The binder covered a mostly helical face of its target, aspartate kinase from Bacillota, where greasy side chains sat among serines and a few charged residues. The enzyme catalyses the first step in making the aspartate family of amino acids, and the chain used here may be a single domain of it.

Target sequence: MKISQTVSITEDVTLITLSDSPADIHFISSIFDCIAEAKISVDMIAQSAPIGDRTSLSFTVSDDDMRKALDVVSSLRVSHPSLRPSISSGNVKVSVYSEQMRTQPGVASKVFSAAASSNVDIRLVTTSEVDISLLITKPEAETLSKAIESAFAE

The binder was an antibody Fv, with a heavy chain (HC) and a light chain (LC). Residues are numbered sequentially along each chain as shown.

Starting binder: VH: QVQLVQSGGEVKKPGASVKVSCKASGYDISLLKVSWVRQAPGQGLEWMGWIMPVLKKTKYAQKVQGRVSMTIDTHTSTANMELRSLRSDDTAVYYCAKNMKRSKFFGPGYAMEVWGQGTTVTVSS VL: DVVMTQSPLSLPVTLGQPASISCRSSQSLLDDDGDNLLSWFQQRPGQSPRRLIYKGSNRDSGVPDRFSGSGSGTDFTLKISRVEAEDVGVYYCMQDEFESYTFGGGTKVEIK

The two are predicted to dock like this:
């Protein structure tokens, strides 16, 4: 059965991870409300399952917004000194869109198999019913993109 | 679950200053955008300014620019608005409010609108 | 400066009848995401304001569905499909697209 897909690449992506964040949804919601007030566009968001009342919260912004995002994070640490932020810029998001993901099993498996065969270091993964996004380093992007396209050509 | 509780009413003479306090509970005040709105007797709502500590930004309405100061005390979880050089037309009910844009990532349903109960400031000679 | 003009200033209505309040902005309130940054507030006698509508057309939690907002850009309308006694009060539009917030002059809704 044919599976159609579109592979797209977004460069200049900054990953921000807030380790030891309160898992409280009001706190997490307020972080993103602050980011929205700063006119920073957020793309990928991931949260680990809480351990106790703590979690690890990750999200991505454009490299162009990195300085504004760092200012927000610095202000958060004043009121929440236990936060442990880490920041990594210059990443690439590789996104695979396929409408068949909604209905056909194994489409996501092809994407992850291609990533494994490319030996890339996945820094963040997000999915929807029709989209898988992988955050990786810039040198890995072309290799991964080609591997994904080959996997769906078979 | 955010509540905003304001300080009590005050009577002041022209030329004095007033400080209206707004205590936030149920939330970290440093993450809030706190707006101040006043309403003179029989009049409409008039925005005075806002403060957002996370962005290190404060904005004042033109009409009160130069006479108003807005601050946050994170230790007491209190927003303060000071209005100096009071005039009789500063007689009003003063409200603090939290009204932030909602993040699109957290869905359409969460309006984080909260108002204080109001503080009456009367300026009379 | 953004000017917000409401009409009418006073709106006597019969219980159970519809009411319509207009708000016009001197500048477009569409933001970069295509949202209309216009809110509607209700102030009942002796109470703090209460937001009814945000982003032009979205009802706040707990607001009855007889309240609806419509419009885009510069022209906005608040409708009450069937006015009830508890709807008495003053209604304000407010823009928050720009860093300076602006309220309309208000519309007083009264029962005839």
């Amino acid at each position: 059965m044919k599976i159609s897909q579109t592979v797209s690449i977004t460069e200049d992506v900054t990953l921000i991870t807030l380790s030891d964040s309160p898992a409280d949804i009001h706190f997490i919601s307020s972080i993103f409300d602050c980011i929205a007030e700063a006119k920073i566009s957020v793309d990928m968001i991931a949260q680990s399952a809480p351990i106790g009342d703590r979690t690890s919260l990750s999200f991505t912004v454009s490299d162009d917004d990195m300085r504004k995002a760092l200012d927000v994070v610095s202000s958060l640490r004043v009121s929440h000194p236990s936060l442990r932020p880490s920041i990594s810029s210059g990443n690439v998001k590789v996104s695979v869109y396929s409408e068949q993901m909604r209905t056909q099993p194994g489409v996501a498996s092809k994407v992850f198999s291609a990533a494994a065969s490319s030996n890339v270091d996945i820094r963040l993964v997000t999915t929807s019913e029709v989209d898988i996004s992988l955050l990786i380093t810039k040198p890995e992007a072309e290799t991964l993109s080609k591997a994904i396209e080959s996997a769906f050509a078979e | 679950q955010v509540q905003l509780v304001q300080s009590g009413g005050e009577v002041k003479k022209p030329g004095a200053s007033v400080k209206v306090s707004c205590k936030a509970s149920g939330y970290d005040i440093s993450l809030l955008k706190v707006s101040w709105v006043r309403q003179a007797p029989g009049q409409g709502l008039e925005w005075m300014g806002w403060i957002m500590p996370v962005l290190k930004k404060t904005k004042y309405a033109q009409k009160v620019q130069g006479r108003v100061s807005m601050t946050i005390d994170t230790h007491t979880s209190t927003a303060n608005m000071e209005l100096r050089s009071l005039r009789s037309d500063d007689t009003a009910v003063y409200y603090c409010a939290k009204n932030m844009k909602r993040s699109k990532f957290f869905g359409p349903g969460y309006a984080m609108e909260v108002w204080g109960q109001g503080t009456t400031v009367t300026v009379s000679s | 400066d953004v000017v917000m003009t409401q009409s009418p200033l006073s709106l006597p209505v019969t219980l159970g009848q519809p009411a319509s309040i207009s708000c016009r902005s001197s500048q477009s309130l569409l933001d970069d995401d295509g949202d209309n940054l216009l809110s509607w507030f209700q102030q009942r006698p002796g109470q703090s304001p209460r937001r009814l509508i945000y982003k032009g057309s979205n009802r706040d939690s707990g607001v009855p569905d007889r309240f609806s907002g419509s419009g885009s850009g510069t022209d906005f309308t608040l409708k009450i499909s069937r006015v009830e006694a508890e709807d008495v009060g003053v209604y304000y539009c407010m823009q928050d697209e720009f860093e300076s917030y602006t309220f309309g002059g208000g519309t007083k809704v009264e029962i005839k």

One target helix, from Ile25 to Ala38, supplied most of the surface. Beside it lay a second helical stretch that included Val72, Ser75, Leu76, Val78 and Ser79. Every modelled contact came from the HC. CDR-H1 lay near target Phe27, Ser30 and His80, with HC Lys33 forming a salt bridge to target Glu37. CDR-H2 packed between the two helices, and CDR-H3 ran along the first helix towards Phe32, Val42 and Ile45.

Structures and binding changes alike were computed, and no measurement has confirmed them. Each mutant below was compared with the template, meaning the best design so far.

## Mutant 1: HC M100S

HC Met100, in CDR-H3, packed on target Asp33 and Cys34. The mutation M100S replaced its long, greasy side chain with a small polar one.

M100S, applied to this binder, was predicted to yield a much looser binder of the target, so the template stayed as it was. The model gave no dependable placement for the mutant, and its contacts could not be read. A likely reason is that serine was too short and too polar to replace the packing of methionine.

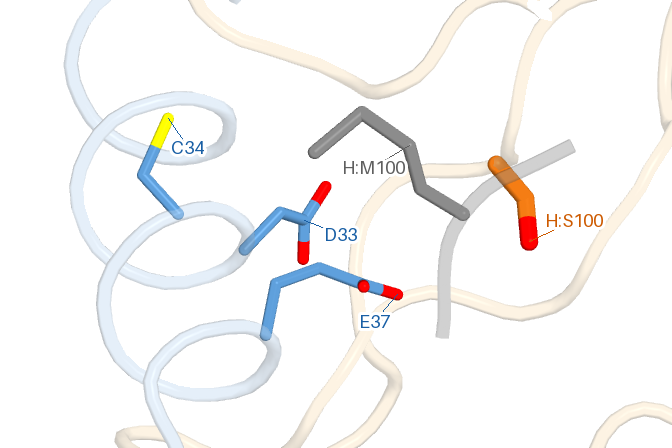
HC M100S laid onto the template's pose, with the old side chain in gray, the new one in orange and target residues Asp33, Cys34 and Glu37 in blue. Only one of the repeated predictions is pictured each time, with dashes for its possible hydrogen bonds; a bond that most other predictions lack is treated as absent in the text.

## Mutant 2: HC F106V

HC Phe106, also in CDR-H3, packed on target Phe32, one aromatic ring against another. F106V put a smaller, branched aliphatic side chain there.

The predicted outcome for binding was a decline, and the mutation was not kept. HC Val106 packed on target Asp33 instead of Phe32, in a pose that differed from the template's. The loss of the aromatic ring may have cost the loop its hold on Phe32, although the changed pose makes a residue-by-residue comparison uncertain.

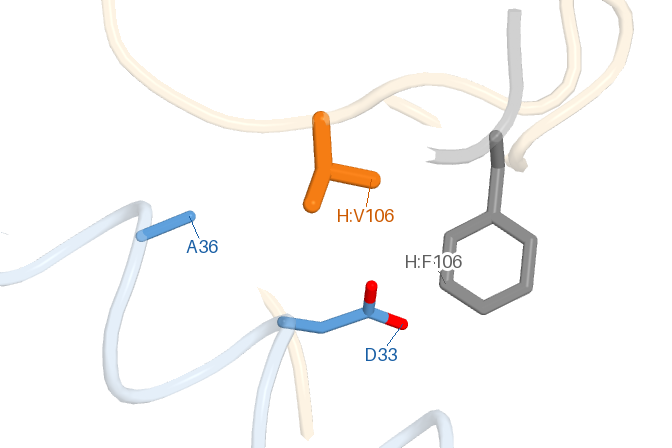
HC F106V in its own pose with the old binder laid over it, beside target residues Asp33 and Ala36.

## Mutant 3: HC V54F

HC Val54, in CDR-H2, packed on target Cys34, Val72 and Ser75, and its backbone hydrogen-bonded to Ser75. V54F kept the position hydrophobic but made the side chain much larger.

With V54F, binding was predicted to come out far weaker than for the template, which was carried on unchanged. The model did not settle on a trustworthy arrangement of the complex. The bulk of phenylalanine was probably too much for a spot where valine already sat close to the target.

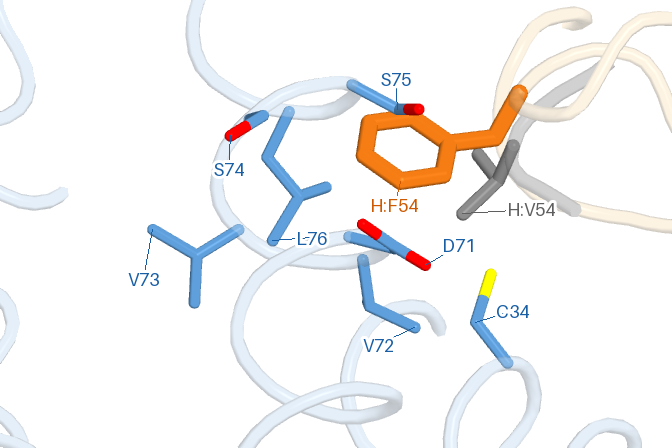
HC V54F laid onto the template's pose, near target residues Cys34, Val72, Ser75 and Leu76.

## Mutant 4: HC N99L

HC Asn99, in CDR-H3, had no steady contact with the target. N99L exchanged its polar amide for a hydrophobic side chain of similar size.

When N99L was introduced into the template, binding to the target was predicted to improve. The mutation was kept, and the template now carried N99L. HC Leu99 made only a marginal contact with target Glu37, so direct contacts do not explain the gain. An effect on the loop itself is possible, but nothing in the model showed one.

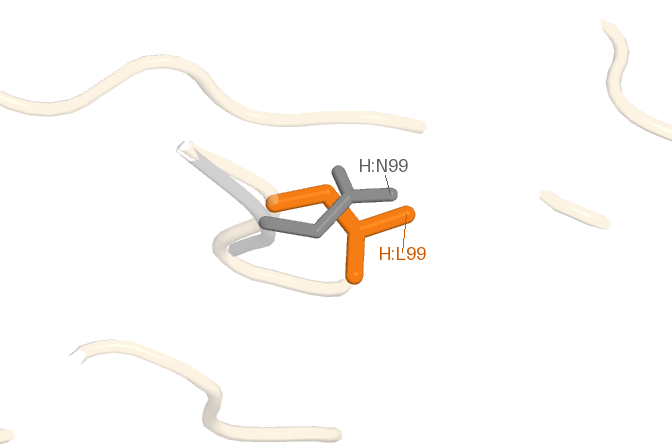
HC N99L in CDR-H3, with no target residue close enough to be drawn.

## Mutant 5: HC M100K

In the new template, HC Met100 packed on target Asp33, Cys34 and Glu37. M100K kept a long side chain but gave it a positive charge, with two acidic target residues nearby.

Carrying M100K, the binder was predicted to be severely impaired in binding relative to the template, and the mutation was dropped. No reliable pose emerged for the mutant. The acidic neighbours evidently did not make up for the change, perhaps because a charged group was a poor substitute for methionine's hydrophobic packing.

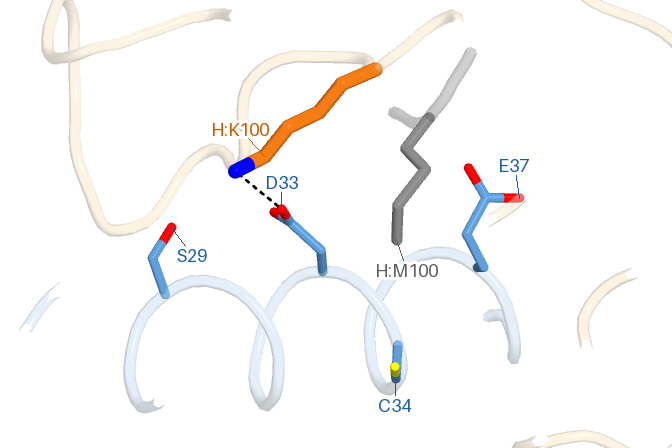
HC M100K near target residues Ser29, Asp33, Cys34 and Glu37.

## Mutant 6: HC L31K

HC Leu31, in CDR-H1, packed on target Phe27, Ser30 and Cys34. L31K replaced this hydrophobic side chain with a longer, positively charged one.

L31K, applied to this binder, was predicted to yield a far looser binder of the target, and the template did not change. The mutant's position on the target could not be modelled with confidence. The likely problem was placing a charge in a largely nonpolar patch, where lysine would have to give up water for little return.

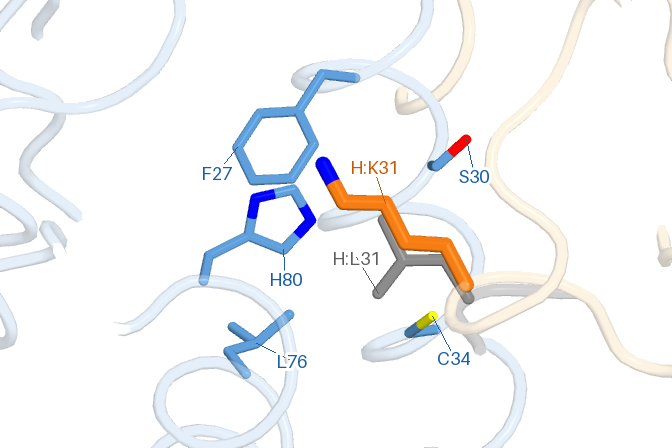
HC L31K laid onto the template's pose, near target residues Phe27, Ser30, Cys34, Leu76 and His80.

## Mutant 7: HC K101N

HC Lys101, in CDR-H3, packed on target Glu37 and formed a hydrogen bond to it through its own backbone. K101N introduced a shorter, uncharged side chain.

The predicted outcome for binding was a steep decline, and the mutation was not carried forward. HC Asn101 lost both contacts with Glu37 and only grazed target Ser29 and Asp33. The loss of a long, positively charged side chain beside an acidic residue probably contributed.

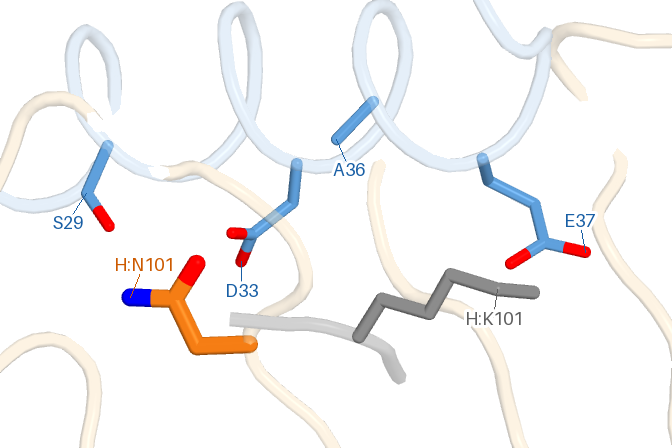
HC K101N near target residues Ser29, Asp33, Ala36 and Glu37.

## Mutant 8: HC M100N

HC Met100 again packed on target Asp33, Cys34 and Glu37 in the template. M100N tested a mid-sized, polar but uncharged side chain in its place.

With M100N, binding was predicted to come out much weaker than for the template, so methionine was retained. HC Asn100 kept only a slight contact with Glu37. Nearby, HC Arg102 gained a salt bridge with target Asp33, but this did not rescue the prediction. As with serine and lysine here, the loss of hydrophobic packing is the simplest explanation.

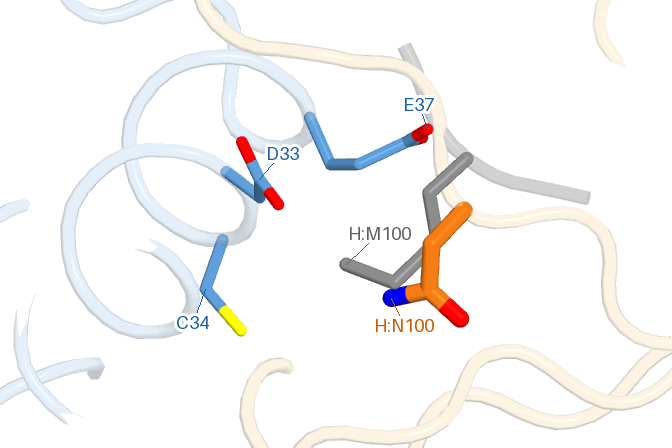
HC M100N near target residues Asp33, Cys34 and Glu37.

## Mutant 9: HC L31M

HC Leu31 packed on target Phe27, Ser30 and Cys34. L31M kept the side chain hydrophobic and made it longer and more flexible.

When L31M was introduced into the template, binding to the target was predicted to improve. The mutation was kept, giving a template with N99L/L31M. HC Met31 still packed on Phe27, Ser30 and Cys34, and it also reached target Ile31 and Leu76. The extra reach of an unbranched, greasy side chain probably accounted for the wider packing.

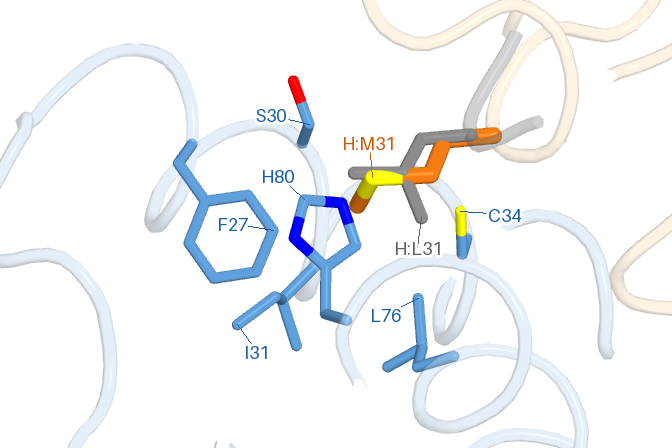
HC L31M near target residues Phe27, Ser30, Ile31, Cys34, Leu76 and His80.

## Mutant 10: HC D28H

HC Asp28, in CDR-H1, hydrogen-bonded to target Ser79 and His80. D28H replaced its negatively charged side chain with an imidazole ring.

Carrying D28H, the binder was predicted to be impaired in binding relative to the template, and aspartate stayed. HC His28 packed on Ser79 but made no hydrogen bond. Other CDR-H1 contacts also went: HC Tyr27 and HC Ser30 lost hydrogen bonds to target Ser30 and Ser79 respectively, and HC Met31 no longer packed on Ile31. HC Met100 did pack on target Cys34. Losing the acid next to target His80 was a plausible cause.

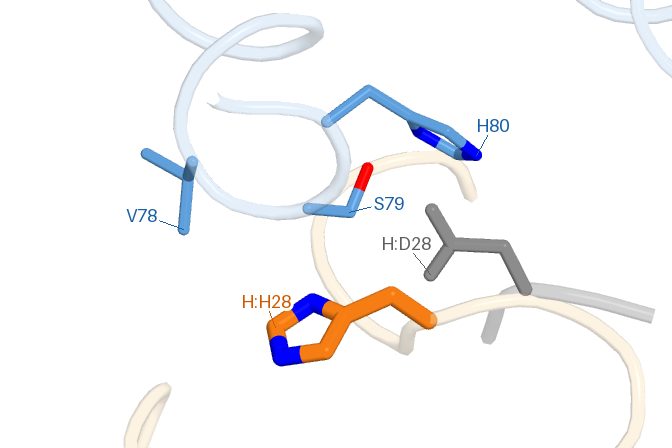
HC D28H near target residues Val78, Ser79 and His80.

## Mutant 11: HC D28N

The same HC Asp28, with its hydrogen bonds to target Ser79 and His80, was changed by D28N. Asparagine has nearly the same shape as aspartate but carries no charge.

D28N, applied to this binder, was predicted to yield a looser binder of the target, and the template was left alone. HC Asn28 kept the hydrogen bond to Ser79, but it only packed on His80. Because the size hardly changed, the missing negative charge is the likeliest reason, and it fits the histidine mutant as well.

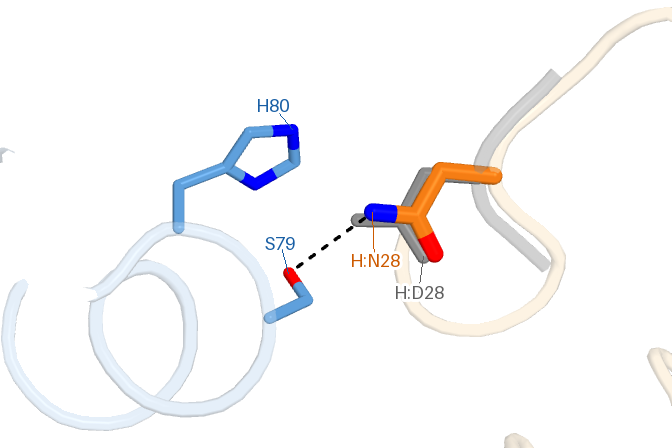
HC D28N near target residues Ser79 and His80.

## Mutant 12: HC R102Y

HC Arg102, in CDR-H3, made only slight contact with target Asp33 and Ala36. R102Y exchanged its positive charge for a neutral aromatic ring.

The predicted outcome for binding was a large decline, and arginine was kept. HC Tyr102 had no steady contact with the target. In CDR-H1, HC Asp28 lost its hydrogen bond to target Ser79, while HC Met31 gave up packing on Ile31 and Cys34 and gained some on His80. The removal of a positive charge near Asp33 may have mattered, but the slight original contact does not account for so large an effect.

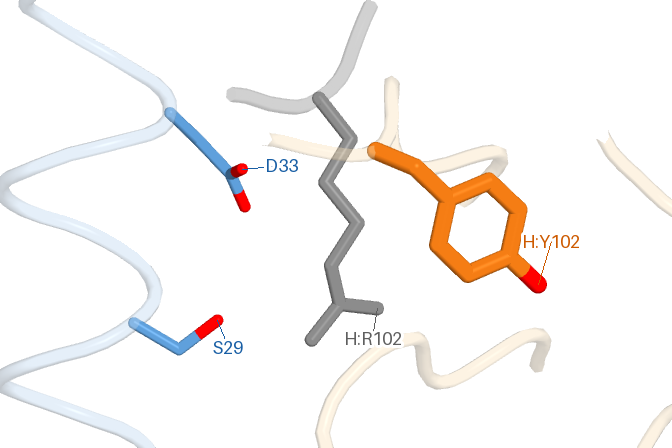
HC R102Y near target residues Ser29 and Asp33.

## Mutant 13: HC F106Y

HC Phe106 packed on target Phe32. F106Y preserved the aromatic ring and added a hydroxyl group.

With F106Y, binding was predicted to come out weaker than for the template, so phenylalanine remained. HC Tyr106 packed on Ser29 as well as Phe32, so the contacts alone did not foretell the loss. One possible reason is the cost of burying a polar hydroxyl in a mainly hydrophobic area.

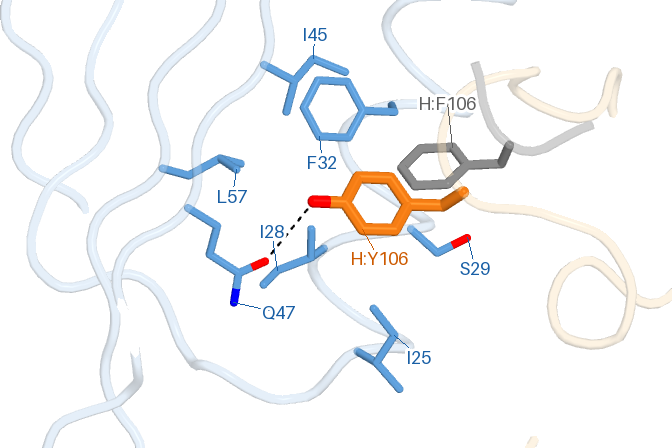
HC F106Y near target residues Ile25, Ile28, Ser29, Phe32 and Ile45.

## Mutant 14: HC F106I

At the same position, still packed on target Phe32, F106I replaced the flat ring of phenylalanine with a branched aliphatic side chain.

When F106I was introduced into the template, binding to the target was predicted to be strongly weakened, and the mutation was discarded. HC Ile106 packed on both Ser29 and Phe32, while HC Lys101 came close to target Lys39, which has the same charge. Losing the aromatic ring probably hurt, as it may have with valine, though the contacts do not explain the size of the drop.

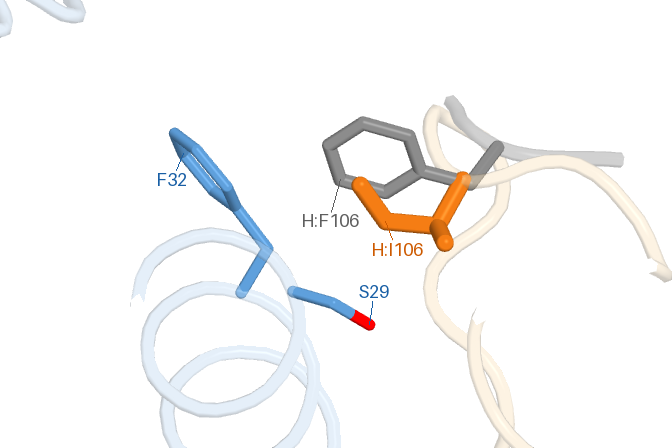
HC F106I near target residues Ser29 and Phe32.

## Mutant 15: HC K101H

HC Lys101 packed on target Glu37 and hydrogen-bonded to it through its backbone. K101H substituted a shorter ring that is mostly uncharged at neutral pH.

Carrying K101H, the binder was predicted to be impaired in binding relative to the template, and lysine was retained. HC His101 kept the packing and the backbone hydrogen bond, and added another hydrogen bond to Glu37. HC Tyr110 also packed on target Ser29. Since the listed contacts were no poorer, the weaker positive charge facing Glu37 is a reasonable but unproven explanation.

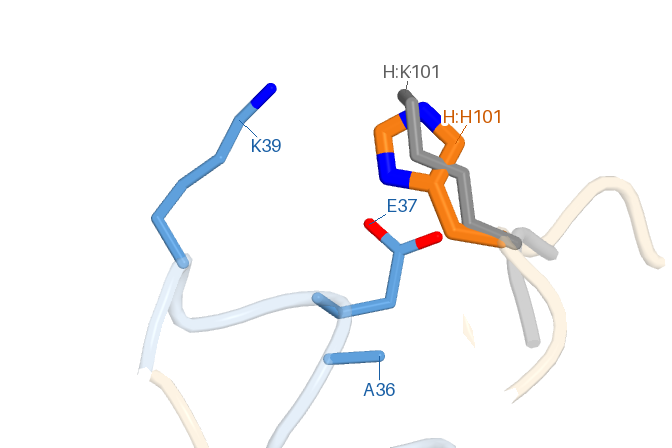
HC K101H near target residues Ala36, Glu37 and Lys39.

## Mutant 16: HC V54R

HC Val54 packed on target Cys34, Val72 and Ser75, with its backbone hydrogen-bonded to Ser75. V54R brought in a long, positively charged side chain.

V54R, applied to this binder, was predicted to yield a far looser binder of the target, and the template kept its valine. The modelled complex was too uncertain for the new contacts to be described. Like phenylalanine, arginine was much larger than valine, so crowding is the reason that suits both mutants.

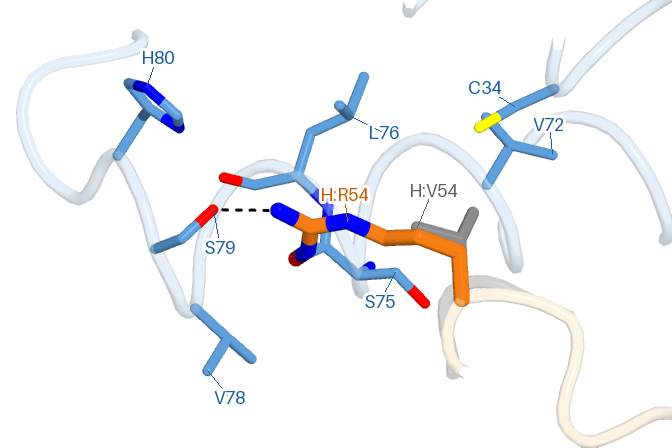
HC V54R laid onto the template's pose, near target residues Cys34, Val72, Ser75, Leu76 and Ser79.

## Mutant 17: HC S30W

HC Ser30, in CDR-H1, made a single hydrogen bond to target Ser79. S30W replaced this small polar residue with a large aromatic one.

The predicted outcome for binding was an improvement, and S30W joined the template. HC Trp30 packed on target Val78 and Ser79, and its side chain hydrogen-bonded to both the backbone and the side chain of Ser75. HC Tyr27 lost its packing on target Ser30. The broad ring system probably helped by covering more of the second helical stretch than serine could.

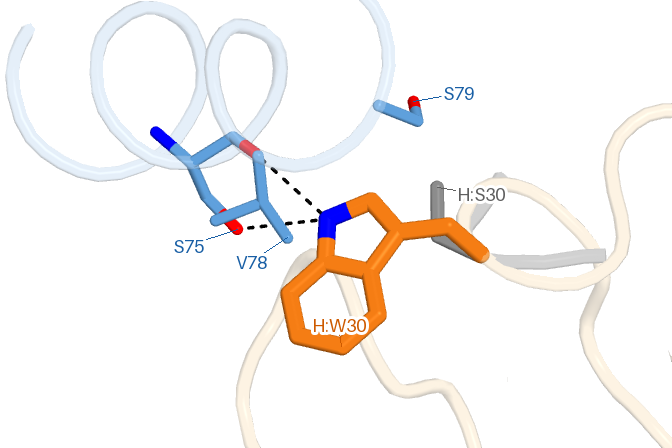
HC S30W near target residues Ser75, Val78 and Ser79.

## The best design

The best design overall carried HC N99L/L31M/S30W, with the LC unchanged. It was predicted to bind far better than the starting binder, and its modelled interface was a confident one.

Final binder: VH: QVQLVQSGGEVKKPGASVKVSCKASGYDIWMLKVSWVRQAPGQGLEWMGWIMPVLKKTKYAQKVQGRVSMTIDTHTSTANMELRSLRSDDTAVYYCAKLMKRSKFFGPGYAMEVWGQGTTVTVSS VL: DVVMTQSPLSLPVTLGQPASISCRSSQSLLDDDGDNLLSWFQQRPGQSPRRLIYKGSNRDSGVPDRFSGSGSGTDFTLKISRVEAEDVGVYYCMQDEFESYTFGGGTKVEIK

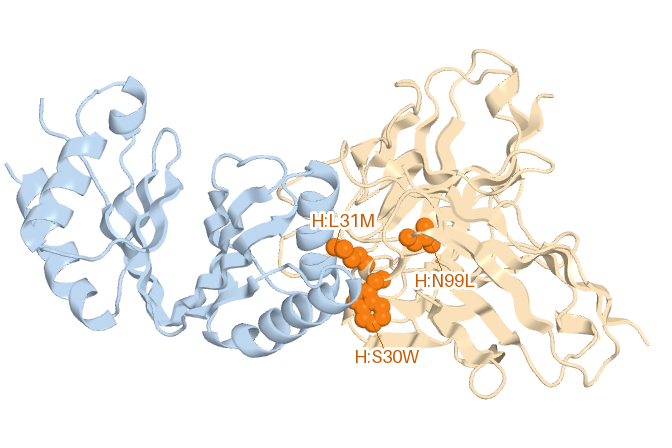
The whole final complex, with the target in pale blue, the binder in pale orange and the side chains that differ from the start as orange spheres.

## What this target wanted from a binder

The predictions favored a hydrophobic core flanked by well-placed charges. At HC 31, a long, flexible, greasy side chain suited the patch around target Phe27, Cys34 and Leu76: methionine was predicted to beat leucine, and lysine did badly. HC 100 also favored methionine, since serine, asparagine and lysine were all predicted to be much worse. HC 54 favored the compact valine over the far larger phenylalanine and arginine.

At HC 106, phenylalanine was preferred over valine, isoleucine and tyrosine, which suggests a need for an aromatic ring without an added hydroxyl. At HC 30, a broad aromatic residue could cover target Val78 and Ser79 and also bond to Ser75.

Charge mattered at the edges. An acid at HC 28 suited target Ser79 and His80, and a lysine at HC 101 suited Glu37. Arginine was favored over tyrosine at HC 102, near Asp33, though only one replacement was tried and the reason is unclear. Leucine at HC 99 was also favored, without a contact to explain it.

The predictions advised against polar or charged replacements at HC 31 and HC 100, extra bulk at HC 54, and loss of charge at HC 28 or HC 101. They also showed that a longer list of contacts did not guarantee stronger predicted binding, as the tyrosine and isoleucine mutants at HC 106 illustrated.